# Reshaping a nanobody against hemerythrin

A lone cysteine sits on one of the helices of this Spirochaetota hemerythrin, with leucines, tyrosines and lysines close by. An acidic stretch of another helix completes the site. The structures and outcomes that follow all come from a prediction model, and none has been tested in the lab.

Target: MPIFEWDKDFEVTVETFNEQHRYLVSLINNLYNEMKAGKGSAYMEKLLDELVVYAASHFQNEEEMMDKHQFPELEIHRNEHENFKSRLKELCKNYYNKKSKLEIETFQFLKNWLSRHILGLDQKYSEFFRGKL

Starting nanobody: QVQLQESGGGLVQAGGSLRLSCAKSGRTYGIYRDGWFRQAPGKEREFVAAINNYLSITNYADSVKGRFTILRDKGMNTAYLQMNSLEPEDTAVYYCAAGSGFGGSPDNYDFWGQGTQVTVSS

Residues are numbered sequentially along each chain, rather than by an antibody scheme. Each mutant is built on and compared with the template, the best design so far.

## Y54D and S56R

The model cannot place the starting nanobody reliably, so its CDR2 residues Y54 and S56 have no known partners. Giving both a charge brings a predicted loss. The mutant is just as hard to place, leaving no contacts to explain the result.

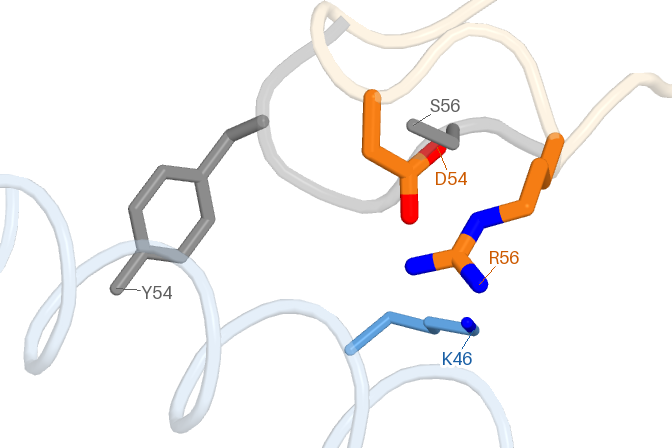
Y54D and S56R near target K46, with the old binder laid onto the new pose, old side chains in gray, new ones in orange and target residues in blue. Each close-up shows one of several predicted models, with close polar atoms joined by dashes; the text follows the consensus of the predictions, so the two can differ.

## Y54R and F102K

Positive charges replace two aromatics of unknown role, Y54 in CDR2 and F102 in CDR3. This mutant is expected to be a weaker binder. Its position stays uncertain, though losing hydrophobic surface may be the cost.

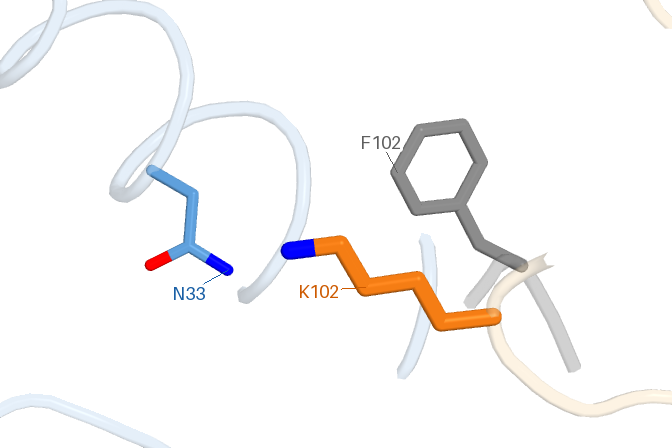
F102K near target N33, with the old binder laid onto the new pose.

## L55I and N108D

These conservative substitutions change L55 in CDR2 and N108 in CDR3, neither with established contacts. The result is a predicted loss, and without a dependable structure the cause is unclear.

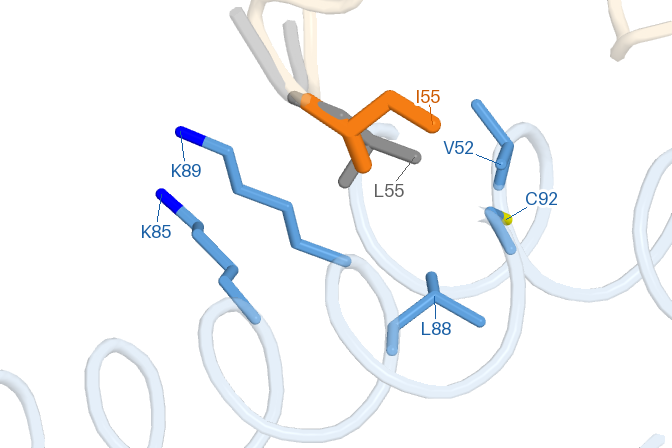
L55I beside target V52, K85, L88, K89 and C92.

## F102I

The ring of F102, still without a defined partner, gives way to a smaller, branched side chain. The substitution yields a predicted gain and becomes the template.

The nanobody now docks credibly. I102 nestles against the target's L48, C92, Y95 and Y96, while its backbone hydrogen-bonds to D49 and Y96. Isoleucine probably fits this hydrophobic patch better than a broad ring does.

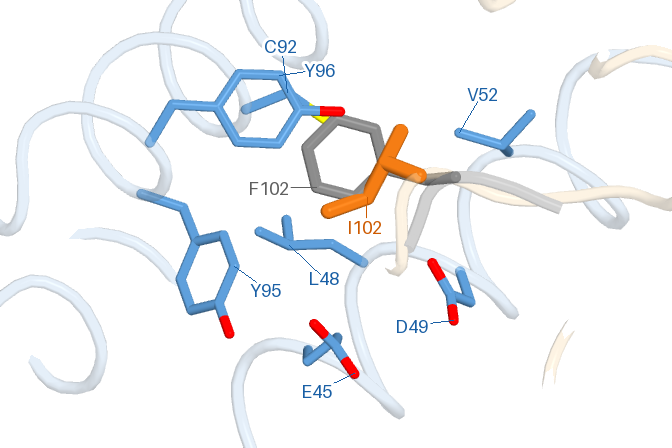
F102I among target L48, D49, C92, Y95 and Y96.

## G101N and G103Q

Polar side chains replace the glycines flanking I102. G101 grazes the target's D49 and V52, and the backbone of G103 hydrogen-bonds to D49. A large predicted loss follows, and the docking becomes uncertain. The loop may lack room for one of the additions or need a glycine's flexibility.

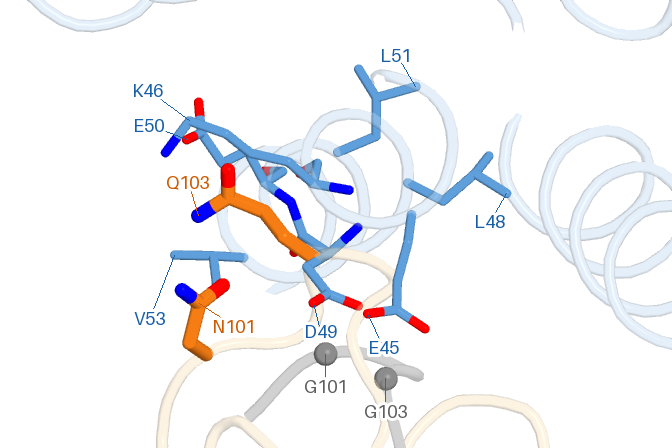
G101N and G103Q, laid onto the earlier pose, near target E45, L48, D49 and V53.

## G101K and I102K

Lysines replace G101, at the edge of the target's D49, and I102, in the hydrophobic patch. The mutant is expected to be a much weaker binder and has no reliable placement. Burying a charge where isoleucine sat is a plausible cause, although the substitutions are not separated here.

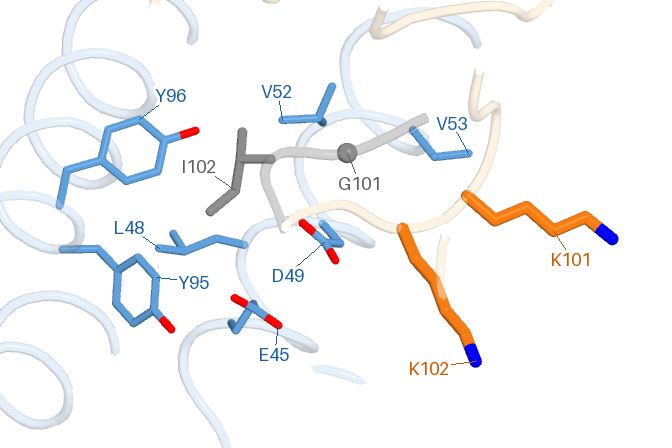
G101K and I102K, laid onto the earlier pose, near target L48, D49, V52, Y95 and Y96.

## I57L and S105R

In CDR2, I57 rests on the target's K89, C92 and K93, while S105 in CDR3 has no lasting contact. Changing both gives a predicted gain, and the pair is carried forward.

L57 keeps the old partners and also reaches Y96, and R105 forms a salt bridge with the target's E45. The backbone of binder S56 gains a hydrogen bond to K89, while N108 loses one to E45. Wider packing and charge pairing could each contribute.

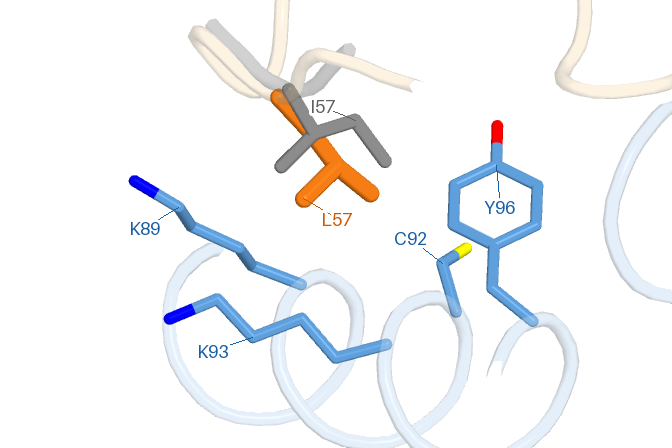
I57L against target K89, C92, K93 and Y96.

## D107E

D107 in CDR3 makes no persistent contact, and glutamate extends it by one carbon. Predicted binding is essentially unchanged, so the template stays. E107 also finds no partner. The bridge from R105 to the target's E45 disappears, suggesting that it is not essential.

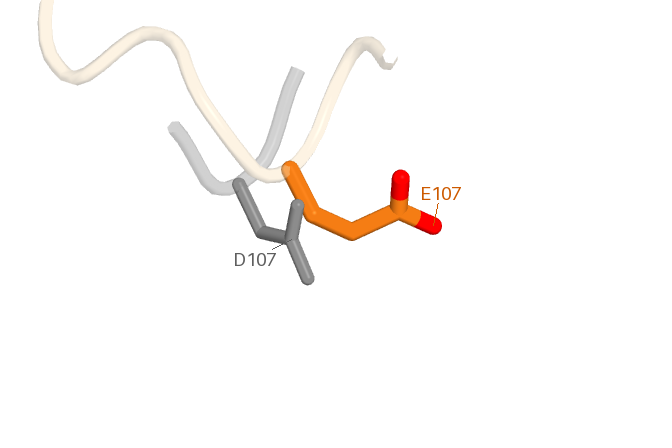
D107E, with no target residue close enough to draw.

## Y29H and S56D

Y29 in CDR1 has no stable target contact, and S56 holds the target's K89 through its backbone. Together the substitutions are expected to make a stronger binder, which becomes the template.

H29 remains unengaged, D56 keeps the backbone bond, and G103 loses its bond to the target's D49. These contacts do not explain the gain. An acid may suit the lysine-rich surroundings, but no salt bridge appears.

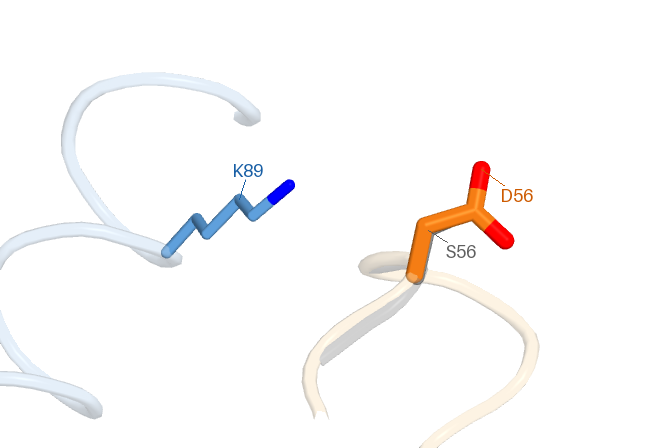
S56D next to target K89.

## G101K and G103S

In this template, G101 brushes the target's D49, and G103 brushes E45 and D49. Swapping them for lysine and serine produces a large predicted loss.

Yet K101 and I102 now lean on D49, and S103 touches and hydrogen-bonds to E45. A side chain at 103 may strain the loop in a way that added contacts cannot repay.

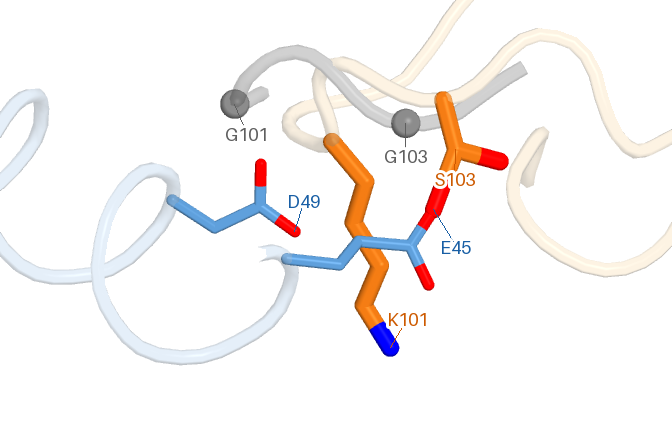
G101K and G103S beside target E45 and D49.

## Y54L and G101K

Y54 lies across the target's V52, A55, A56 and K85, with a backbone hydrogen bond to K85. It becomes leucine, while G101, skimming D49, becomes lysine. The predicted loss is large, and the model can no longer settle on a complex. Leucine may be too short to cover the surface under the ring, though its effect is not isolated.

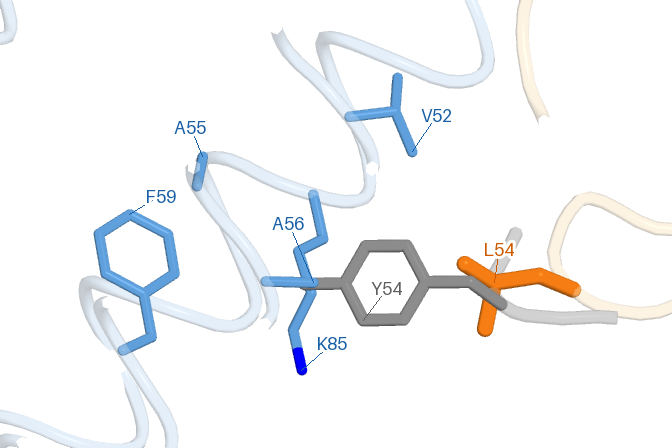
Y54L near target V52, A55, A56, F59 and K85.

## L55W and S100V

Both positions grow. L55 sits among the target's V52, L88, K89 and C92, its backbone bonded to K89, while S100 in CDR3 has no regular partner. This mutant is expected to bind far more weakly, and its placement is unreliable. Tryptophan could overfill the leucine's space, or valine could disturb CDR3.

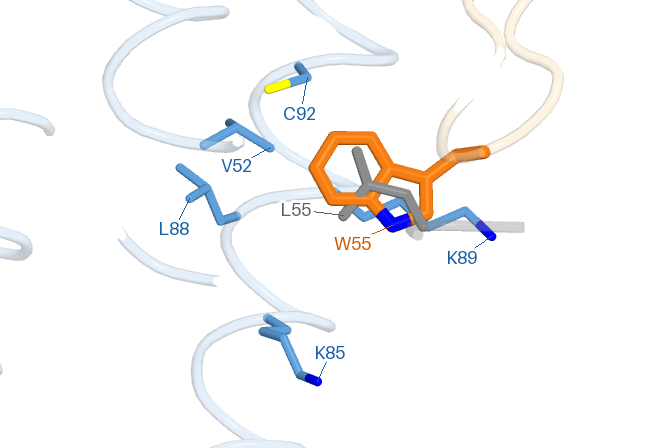
L55W among target V52, K85, L88, K89 and C92.

## N52G and N59D

In CDR2, N52 only just reaches the target's V52, and N59 rests against Y96. Removing the first side chain and charging the second causes a large predicted loss, with no trustworthy docking. Glycine may loosen the loop, and aspartate may sit poorly against an aromatic ring.

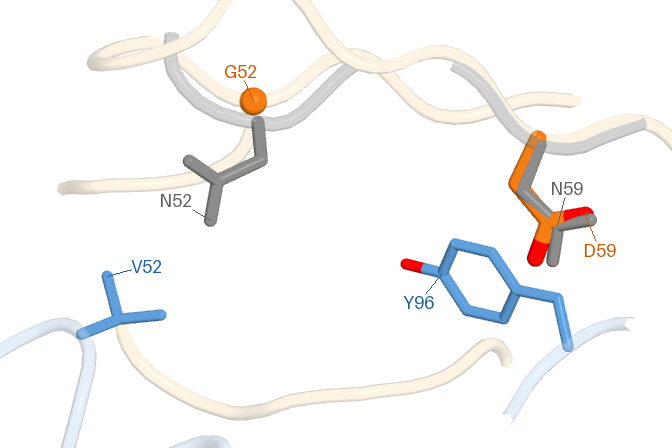
N52G and N59D, laid onto the earlier pose, near target V52 and Y96.

## Y54F and G103F

Y54, spanning the target's V52, A55, A56 and K85, gives up its hydroxyl. G103, lightly touching E45 and D49, acquires a ring. A much weaker binder is expected.

F103 spreads over E45, L48, D49, Y95 and Y96, with a backbone bond to D49. However, I102 trades Y95 for V52, L55 leaves C92, and F54 loses A55 and the bond to K85. The new ring may displace better packing, and the missing hydroxyl may also matter.

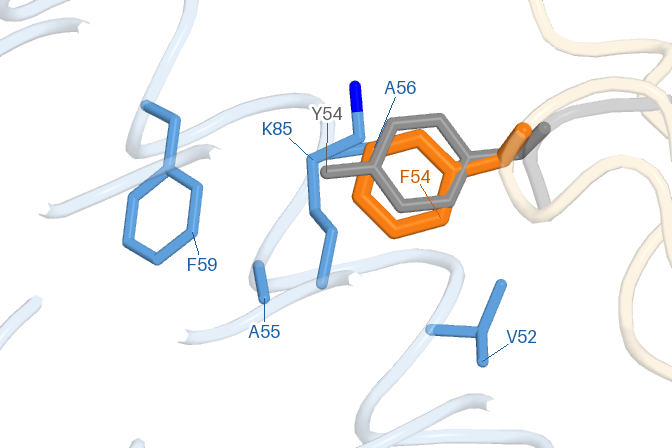
Y54F beside target V52, A55, A56, F59 and K85.

## N59Y

N59, which leans on the target's Y96, becomes an aromatic itself. The outcome is a predicted loss. Y59 still touches Y96, and G103 regains its backbone bond to D49, so the contacts offer no clear explanation. The extra bulk finds no new partner.

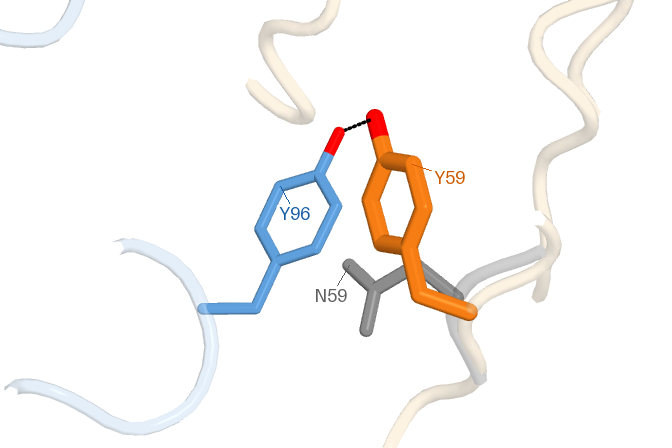
N59Y against target Y96.

## G101K and G104T

G101 makes glancing contact with the target's D49, as G104 does with E45. Lysine and threonine here deliver a predicted gain, and both join the template.

K101 lies against D49, T104 has no steady partner, and N108 recovers its hydrogen bond to E45. Meanwhile L55 loses its backbone bond to K89, and I102 its packing against Y96. Lysine plausibly suits this acidic edge, and threonine may stiffen the loop. Since G101K can be accommodated, its earlier losses probably owe much to the accompanying substitutions.

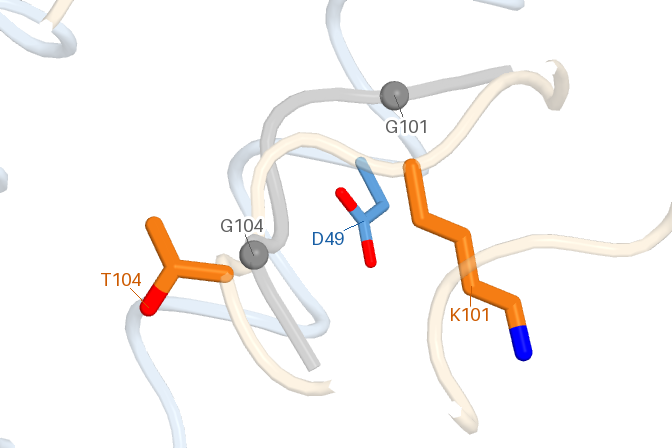
G101K and G104T, with target D49.

## L57I

L57, which covers the target's K89, C92, K93 and Y96, reverts to isoleucine. The mutant is expected to be a weaker binder, so leucine stays.

I57 misses C92, and hydrogen bonds from D56 to K89 and from N108 to E45 vanish. Leucine branches farther from the backbone, which seems to suit this surface.

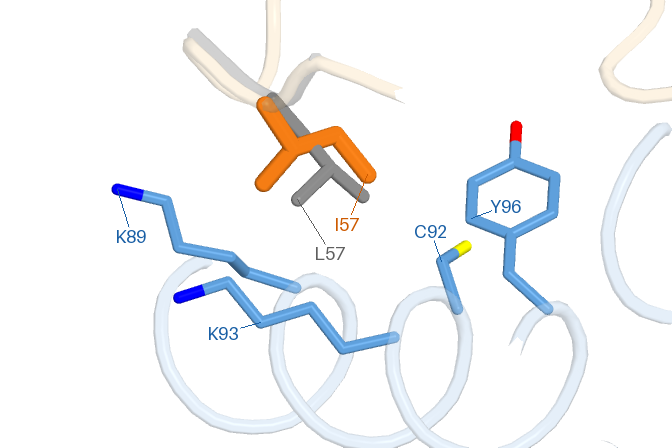
L57I against target K89, C92, K93 and Y96.

## What this target wants

The best design carries Y29H, S56D, I57L, G101K, F102I, G104T and S105R. It is expected to be a much stronger binder than the start, although its modelled interface is only moderately confident.

Final nanobody: QVQLQESGGGLVQAGGSLRLSCAKSGRTHGIYRDGWFRQAPGKEREFVAAINNYLDLTNYADSVKGRFTILRDKGMNTAYLQMNSLEPEDTAVYYCAAGSKIGTRPDNYDFWGQGTQVTVSS

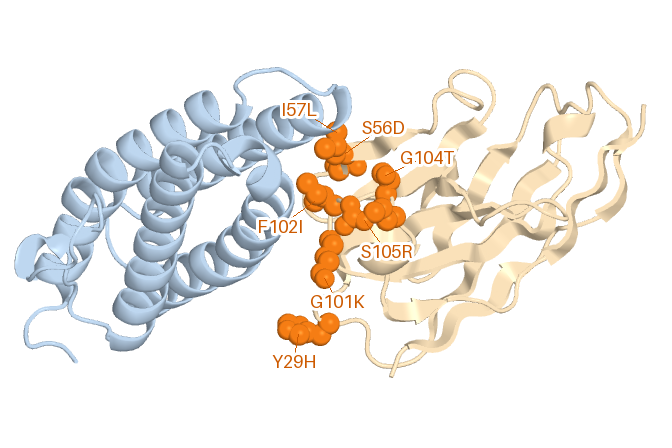
The final complex, with the target in pale blue, the binder in pale orange and side chains that differ from the start as orange spheres.

The predictions favor medium-sized aliphatic side chains around the target's C92. Binder I102 meets L48, C92 and Y95, L55 meets L88, K89 and C92, and L57 extends toward K93 and Y96. Single substitutions support isoleucine over phenylalanine at 102 and leucine over isoleucine at 57.

Around that core, they favor keeping tyrosine at 54, where it covers the target's A55, A56 and K85 and hydrogen-bonds to the backbone of A55. Binder Y32 also touches A56, while R33 hydrogen-bonds to Y96 and the small, neutral N59 rests against it. Positive side chains at 101 and 105 face the acidic D49 and E45, and D56 holds K89 through its backbone, though each arrived with another substitution.

The predictions disfavor tyrosine at 59 and, on evidence from paired substitutions, a charge at 102, tryptophan at 55, and replacing Y54 or G103. Extra contacts alone do not ensure a predicted gain here, especially when they come with changes to the glycine at 103.